Side-chain substitutions in a nanobody modelled against ComFB

The starting design is a 119-residue nanobody (VHH) directed at the Bacillota competence protein ComFB, shown here as a sequence that may be a single domain. The structures and effects that follow are predictions of a structural model, plausible but experimentally unverified.

Target sequence: MLMNYMEEIVSRYLDKILKDPEYASICKCNFCKDDIKAMALNNLNPFYITTKRGEVYAEYSSYEIQHQAEIIKEVIKAAEFVSLHPNH

Starting binder: EVQLQESGGGLVQAGGSLRLSCAASGRTSGILLMGWFRQAPGKEREFVAEISRVGGITYYADSVKGRFTISRDNAKNTVYLQMNSLKPEDTAVYYCAARLIEGDYFDYWGQGTQVTVSS

This is the structural model for those sequences.
């Protein structure tokens, strides 16, 4: 199955960031979450992979660690932007 | 500037536990990631674990996954490494490191703390 692994990473990072007390005021509805994810993904390079039954290989973890700082920065920027421009 | 100070190292028997601490001082609000690296005699320094300041996002080296836990206390600007089920091959100097939001790498390092695991 072809997938953009960056979508998985961004989704996990957003869930953790929204639990942080500093970000407690940001809307957690599915619409706002999708807006945040879309904005972050549009500012990150995709990482397309093929998987069988969702198996994640060690080299994918190395990619995630190598790019962690950029991914965190883009998710935070997107969360802050959407919080100022909610669509609901 | 960021200064890092490790503590908690020592001698422990195989199967035992230790908890390392790393206190950060200075411009701590600019820290993006804090982590632990280790260096055994005659070997290259290797990554052990890291945690983000926001969100508490963690990663571990495969060799320590399931045995070591990194955690943070942002109010104290401190990260911890709980090391369980220690093995002689975990013997090393453990270094705390920090990466700033504006930095490309882990640019700040502590002095290191010795961990020795006897068989």
């Amino acid at each position: 199955m072809l997938m953009n692994y960056m979508e998985e990473i961004v989704s996990r990072y957003l869930d953790k960031i929204l639990k942080d007390p500093e970000y407690a005021s940001i809307c957690k509805c599915n619409f706002c979450k999708d807006d945040i994810k879309a904005m972050a993904l549009n500012n990150l390079n995709p990482f397309y992979i093929t998987t069988k039954r969702g198996e994640v290989y060690a080299e994918y973890s190395s990619y995630e660690i190598q790019h962690q700082a950029e991914i965190i920065k883009e998710v935070i920027k997107a969360a802050e932007f959407v919080s100022l421009h909610p669509n609901h | 500037e960021v200064q890092l100070q490790e503590s908690g190292g020592g001698l422990v028997q195989a199967g035992g536990s230790l908890r390392l601490s790393c206190a950060a001082s200075g411009r701590t609000s600019g820290i993006l990631l804090m982590g632990w690296f280790r260096q055994a005699p005659g070997k290259e320094r290797e990554f052990v674990a890291e945690i983000s300041r926001v969100g508490g996002i963690t990663y571990y080296a495969d060799s320590v996954k399931g045995r070591f836990t990194i955690s943070r206390d942002n109010a104290k600007n401190t990260v911890y490494l709980q090391m369980n089920s220690l093995k002689p091959e975990d013997t090393a100097v453990y270094y705390c490191a920090a990466r700033l939001i504006e930095g490309d790498y882990f640019d700040y390092w502590g002095q290191g703390t010795q961990v020795t695991v006897s068989s």

Residues are numbered sequentially along each chain, without an antibody numbering scheme. The binder sits against a largely helical surface. In CDR1, Leu32 meets target Ala69 and Ile72, and Leu33 meets target Gln68. In CDR2, Val54 lies against target Ile17, Asp20, Tyr23 and Ile76, and Ile57 against target Tyr13, Lys16 and Ile72, while Tyr59 hydrogen-bonds to target Tyr13 and Glu64. An acidic target loop offers Glu22 to binder Arg53, and Asp20 to framework Arg72 and the Gly55 backbone. The backbone of CDR3 Ile101 bonds to target Lys73. Each candidate is built from, and compared with, the best design so far, termed the parent sequence.

(1) The pair p.Arg53His + p.Tyr59Gln is expected to improve binding. In CDR2, His53 gives up the salt bridge to target Glu22, and Gln59 retains contact with target Ile65 and Gln68 but neither of tyrosine's hydrogen bonds. Binder Ile57 newly reaches target Ile17 amid other small rearrangements. These contacts do not readily explain the gain, and neither substitution can be credited alone. Both are carried forward.

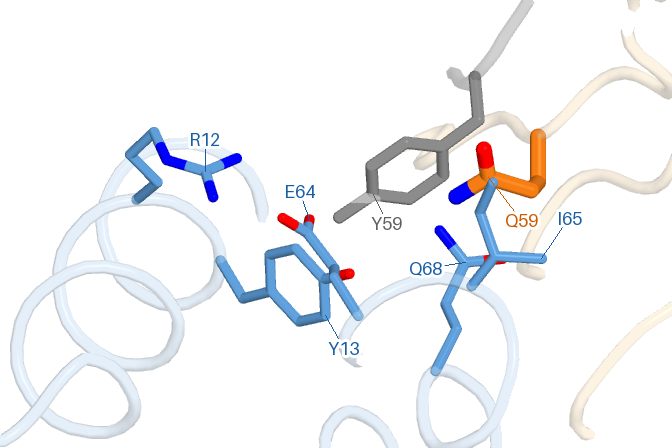
The p.Tyr59Gln site near target Tyr13, Glu64, Ile65 and Gln68, with the old side chain gray, the new one orange and target residues blue. These views use one predicted model apiece and draw its polar contacts as dashes; the text counts only contacts that most of the models share.

(2) For p.Ile57Thr + p.Gln59Met, the predicted outcome relative to the parent sequence is a large loss. No reliable binding pose emerges. A smaller, polar threonine may poorly replace isoleucine against target Tyr13, Lys16, Ile17 and Ile72, though Met59 could also be responsible. The parent sequence stands.

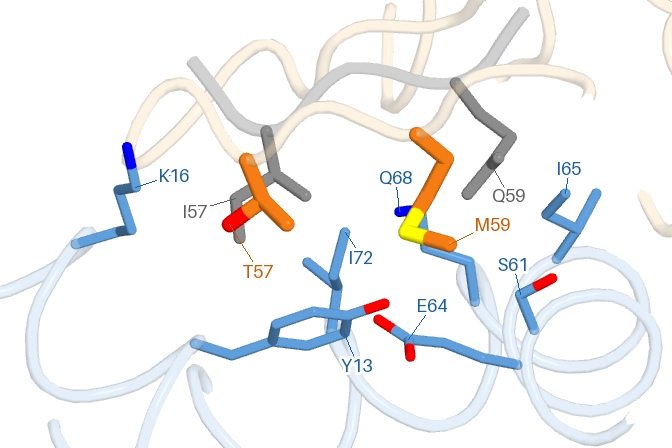
The p.Ile57Thr + p.Gln59Met sites with target Tyr13, Lys16, Glu64, Ile65, Gln68 and Ile72.

(3) When p.Gly55Val + p.Asp104Glu enters the binder, computed affinity falls. Val55 touches target Tyr13, Lys16 and Ile72 but lacks glycine's backbone bond to target Asp20, and CDR3 Glu104 finds no steady partner. The pose shifts, and binder Glu102 pairs with target Lys73. A branched side chain may crowd position 55, although it is not tested alone. Neither substitution is kept.

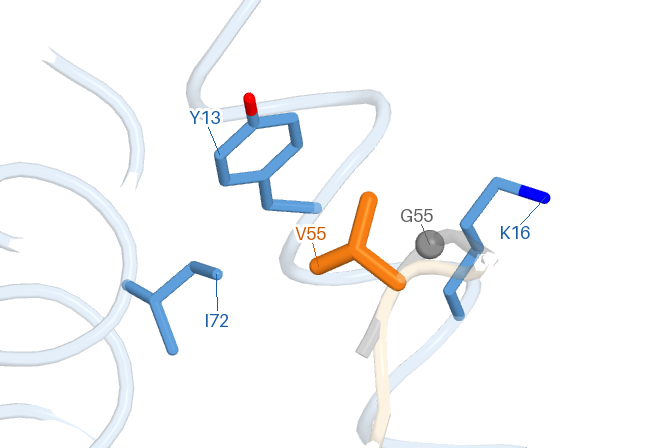
The p.Gly55Val site with target Tyr13, Lys16 and Ile72, the old binder laid onto the new pose.

(4) The model suggests that p.Arg99Tyr strengthens binding. This CDR3 position touches target Ala69 before and after, and an uncharged ring plausibly suits that methyl group, close to the positive target Lys73, better than arginine. Binder Phe47 also gains contact with target Ile65, Gln59 bonds to target Tyr13, and the Ile57 backbone bonds to target Gln68. Tyr99 is adopted.

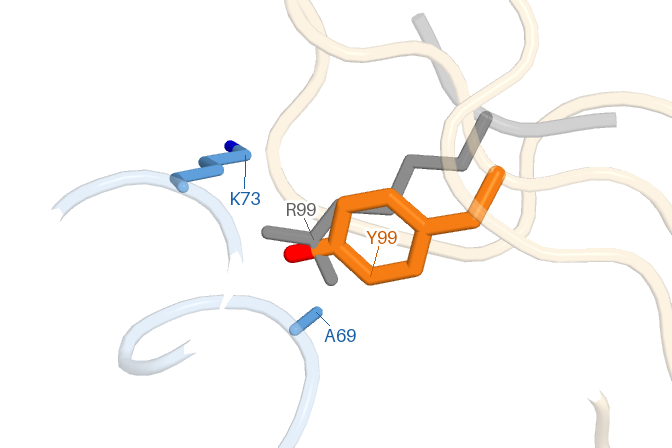
The p.Arg99Tyr site beside target Ala69 and Lys73.

(5) The p.Gln59His variant is modelled as a worse binder than the parent sequence. Histidine preserves the hydrogen bonds to target Tyr13 and Glu64 and adds one to target Gln68, but loses packing against target Glu64 and Ile65. Binder Glu50 now bonds to Gln68 too, while the Ile57 backbone releases it. In this setting the new bonds apparently do not repay the losses, and Gln59 stays.

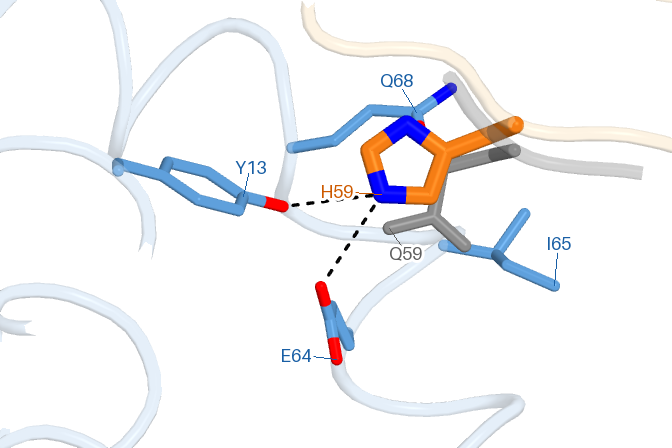
The p.Gln59His site among target Tyr13, Glu64, Ile65 and Gln68.

(6) Applied to this binder, p.Glu50Thr is predicted to be beneficial. The CDR2 glutamate merely rests against target Gln68, whereas threonine hydrogen-bonds to it, and the Ile57 backbone bond to that residue disappears. A short, neutral side chain probably satisfies the target amide without the cost of burying a charge. Thr50 joins the parent sequence.

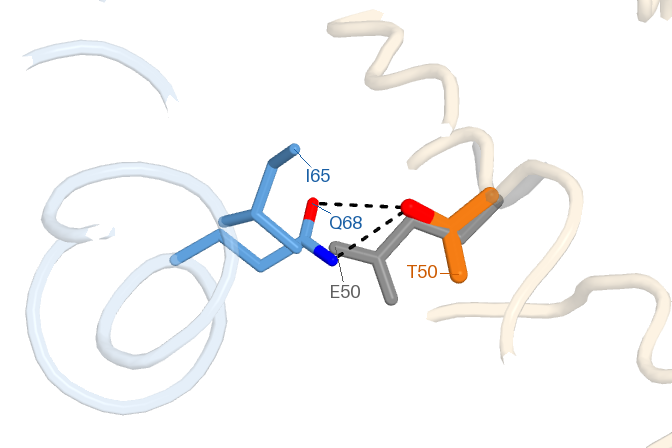
The p.Glu50Thr site near target Ile65 and Gln68.

(7) The substitution p.Leu33Asn is expected to weaken binding greatly. In CDR1, leucine lies against target Gln68 and Ala69; asparagine keeps the Ala69 contact and hydrogen-bonds to Gln68. The bond appears a poor exchange for leucine's close nonpolar fit, and Leu33 remains.

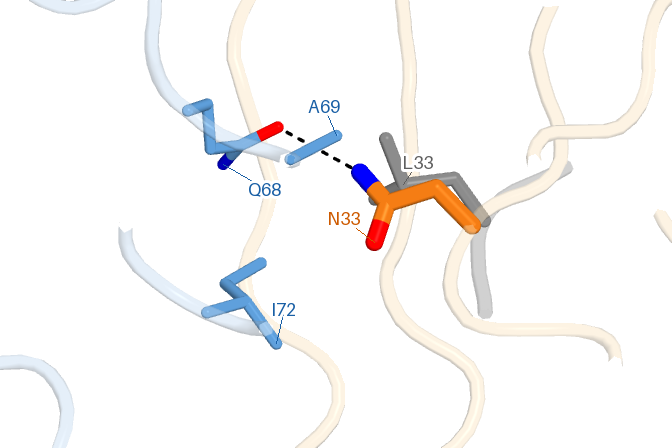
The p.Leu33Asn site with target Gln68, Ala69 and Ile72.

(8) The computed outcome for p.Leu33Tyr, set against the parent sequence, is a large loss. Tyrosine extends to target Ile72 and bonds to target Gln68 and the Ala69 backbone. However, binder Thr50 and Gln59 lose their bonds to target Gln68 and Tyr13, respectively, and Ile57 leaves target Ile17. The ring seems to gain its contacts by disturbing CDR2, and is not retained.

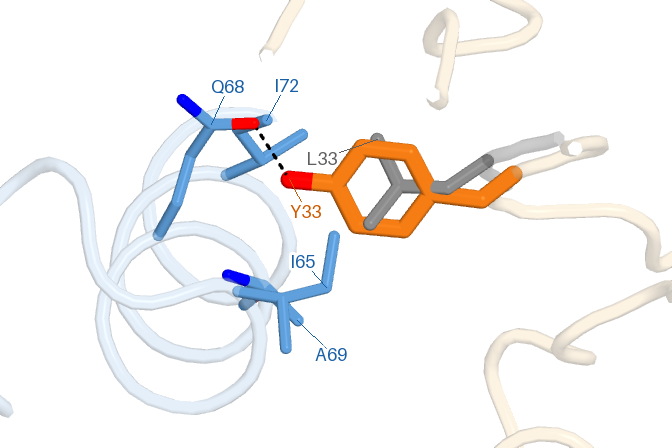
The p.Leu33Tyr site with target Ile65, Gln68, Ala69 and Ile72.

(9) With p.Leu33Val + p.Ile57Leu + p.Tyr99Arg in the binder, predicted affinity falls sharply. The complex cannot be placed with confidence. The candidate reshapes two aliphatic contacts and removes the ring beside target Ala69 and Lys73. Undoing the earlier gain at position 99 probably contributes, but the effects cannot be separated. All three are discarded.

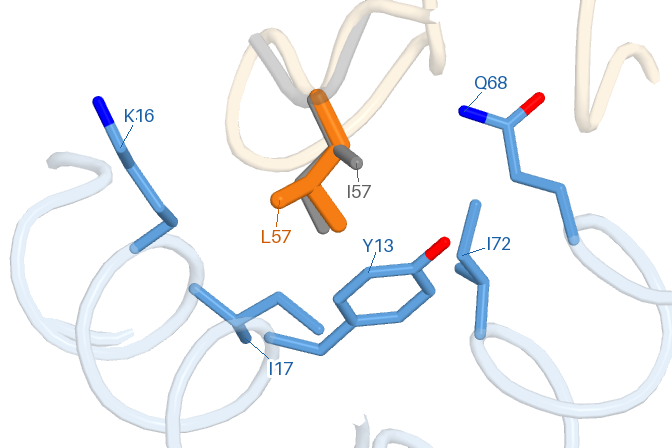
The p.Ile57Leu site with target Tyr13, Lys16, Ile17, Gln68 and Ile72.

(10) The expectation is that p.Leu33Met + p.Ile57Met weakens binding considerably. Met33 holds target Ala69 but loses Gln68, Met57 keeps all of isoleucine's partners, and binder Gln59 loses its bond to target Tyr13. Flexible, unbranched chains may fit less snugly despite being hydrophobic. The parent sequence is unchanged.

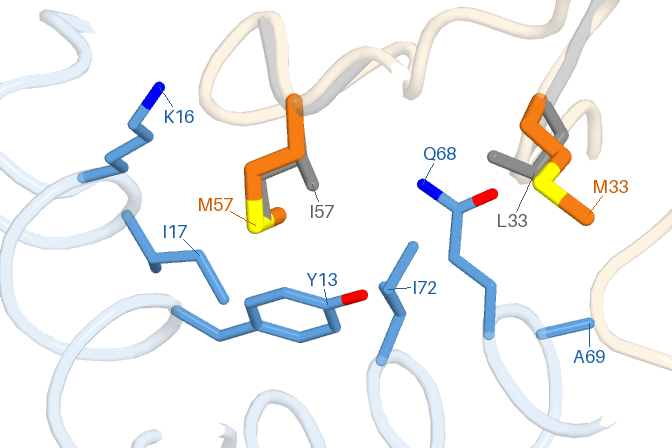
The p.Leu33Met + p.Ile57Met sites with target Tyr13, Lys16, Ile17, Gln68, Ala69 and Ile72.

(11) The p.Ile57Met variant is computed to bind less well than the parent sequence. Methionine again meets target Tyr13, Lys16, Ile17 and Ile72, and the Gln59 bond to Tyr13 again disappears, suggesting that isoleucine's shape helps organize this region. The loss is milder than in the preceding candidate, implying that Met33 carries its own cost. Ile57 stays.

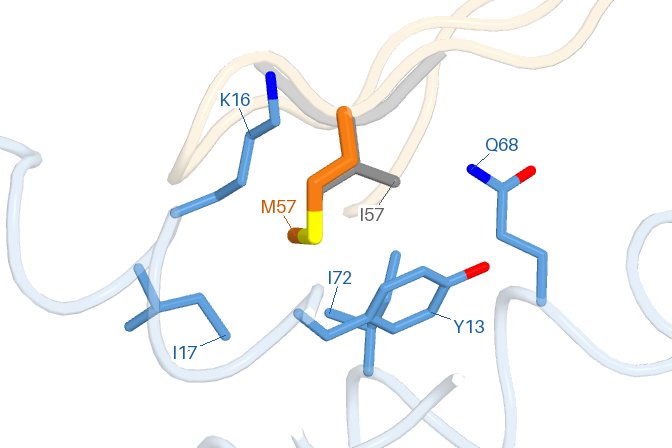
The p.Ile57Met site with target Tyr13, Lys16, Ile17, Gln68 and Ile72.

(12) In this binder, p.Gly55Ala is predicted to be detrimental. Alanine preserves the backbone bond to target Asp20 and touches target Lys16 and Ile17, but neighbouring binder Val54 trades its contacts with Ile17 and Asp20 for target Ile76. Even a methyl group seems to disturb the seating of CDR2, so glycine remains.

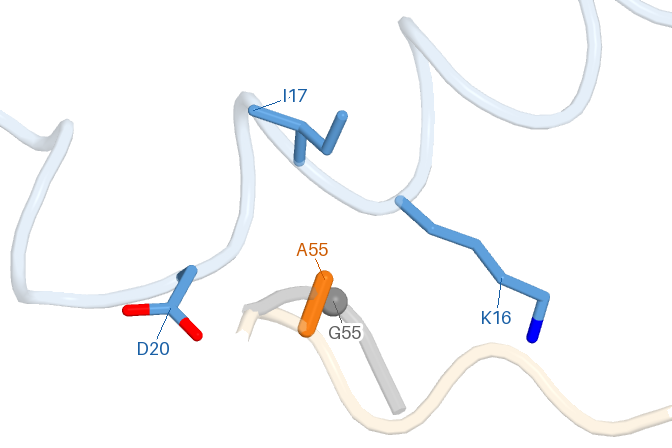
The p.Gly55Ala site beside target Lys16, Ile17 and Asp20.

(13) The combination p.Gly55Tyr + p.Ile57Phe + p.Gly103Asn is expected to weaken binding severely. No dependable pose is obtained. In the parent sequence, the backbones of Gly55 and CDR3 Gly103 bond to target Asp20 and Lys73, respectively. Added bulk there or at position 57 could obstruct that close approach, though no single cause is isolated. None is kept.

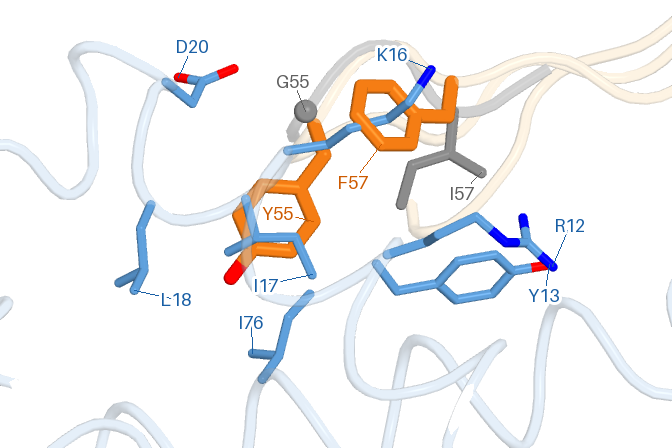
The p.Gly55Tyr + p.Ile57Phe sites, laid onto the earlier design's pose, with target Tyr13, Lys16, Ile17, Asp20 and Ile76.

(14) For p.Thr50Leu + p.Val54Asn, the modelled outcome against the parent sequence is a large loss. Leu50 touches target Ile65 but cannot hydrogen-bond to Gln68, while Asn54 retains only target Tyr23 of valine's partners. The pose shifts, drawing binder Leu32 away from target Ala69 and Ile72. Either reversal of polarity may be at fault, and both are dropped.

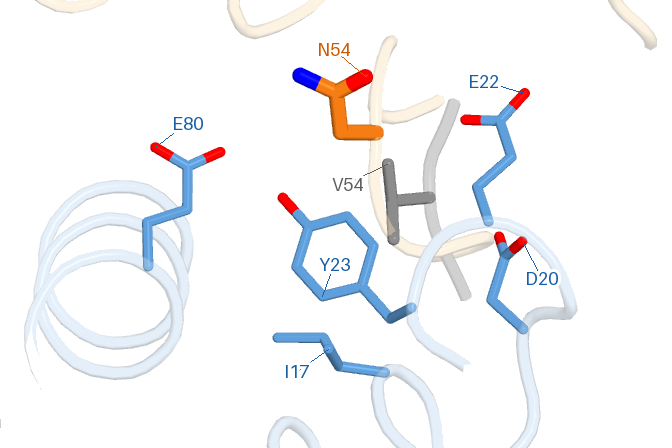
The p.Val54Asn site with target Ile17, Asp20, Glu22 and Tyr23.

(15) When p.Leu100Trp is introduced, predicted affinity holds roughly steady. Both side chains at this CDR3 position only graze target Lys73, so the larger ring presumably has little surface to engage. Leu100 is retained.

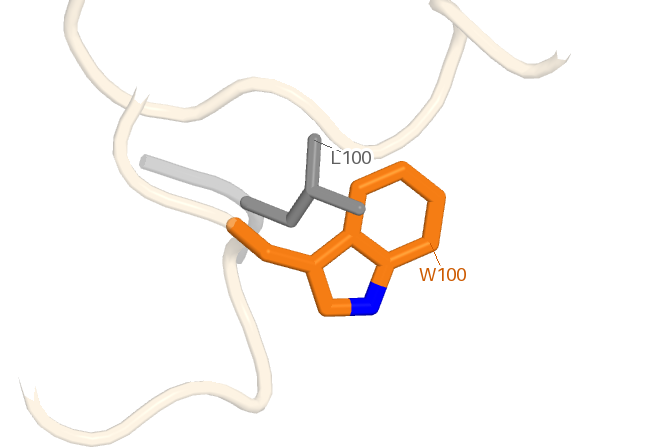
The p.Leu100Trp site, with no target residue close enough to be drawn.

(16) The prediction here is that p.Gln59His strengthens binding. Histidine keeps glutamine's bonds to target Tyr13 and Glu64, adds one to target Gln68, and this time lies against all three as well as target Ile65. The only sequence difference from candidate 5 is Thr50 in place of Glu50. Because positions 50 and 59 both engage Gln68, the smaller neighbour plausibly lets the ring settle. His59 is carried forward.

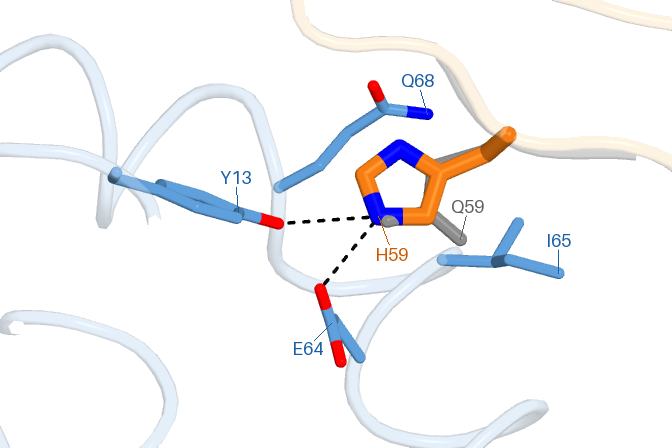
The p.Gln59His site with target Tyr13, Glu64, Ile65 and Gln68.

(17) The p.Phe106Tyr variant is predicted to bind about as well as the parent sequence. The CDR3 phenylalanine has no steady target contact, and tyrosine only brushes target Gln68, apparently too lightly to matter. Phe106 stays.

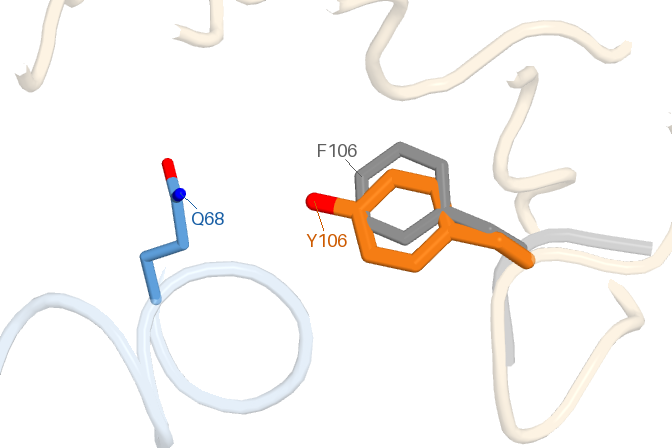
The p.Phe106Tyr site near target Gln68.

(18) Applied together, p.Met34Ile + p.His53Arg + p.Val54Pro are predicted to benefit binding. Arg53 restores the salt bridge to target Glu22. Pro54 keeps target Tyr23 and exchanges Ile17 and Asp20 for target Ile72 and Ile76, perhaps also stiffening CDR2. Position 34, in CDR1, has no steady target contact with either residue. The credit cannot be divided, and all three are adopted.

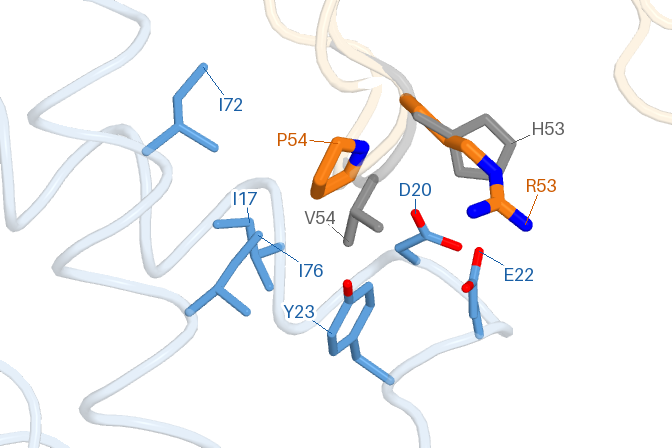
The p.His53Arg + p.Val54Pro sites with target Ile17, Asp20, Glu22, Tyr23, Ile72 and Ile76.

This last candidate is the best overall, with a confidently modelled interface and far better predicted binding than the start. Its net changes are p.Met34Ile + p.Glu50Thr + p.Val54Pro + p.Tyr59His + p.Arg99Tyr.

Final binder: EVQLQESGGGLVQAGGSLRLSCAASGRTSGILLIGWFRQAPGKEREFVATISRPGGITHYADSVKGRFTISRDNAKNTVYLQMNSLKPEDTAVYYCAAYLIEGDYFDYWGQGTQVTVSS

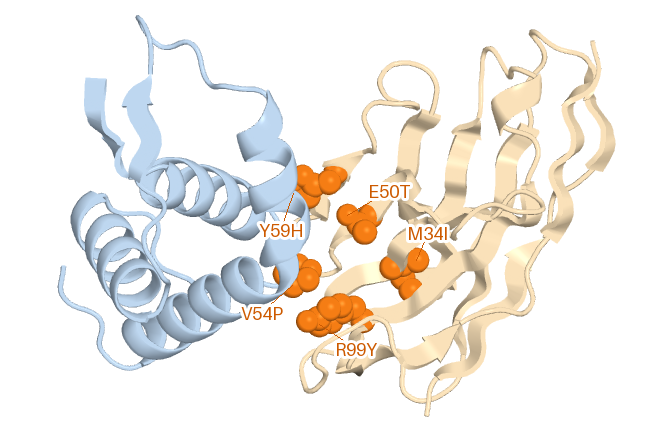
The whole final complex, with the target pale blue, the binder pale orange and side chains that differ from the start as orange spheres.

Against ComFB, the predictions favor a closely fitted interface carried by CDR2 and supported by the other two loops. They favor binder Leu33 against target Gln68 and Ala69, Ile57 against target Tyr13, Lys16, Ile17 and Ile72, and uncharged, aromatic Tyr99 over target Ala69. Target Gln68 is best met by small, polar Thr50, in whose presence His59 is preferred beside target Tyr13 and Glu64. The acidic target loop is served by Gly55 and by arginines at binder positions 53 and 72, with nonpolar Pro54 alongside, although Arg53 and Pro54 are supported only as part of a combination. CDR3 holds target Lys73 through the backbones of Ile101 and Gly103, while the changes tried at positions 100 and 106 matter little. The predictions disfavor a side chain at position 55, polar or bulky replacements for Leu33, methionine at 33 or 57, and new hydrogen bonds gained at the expense of existing fit.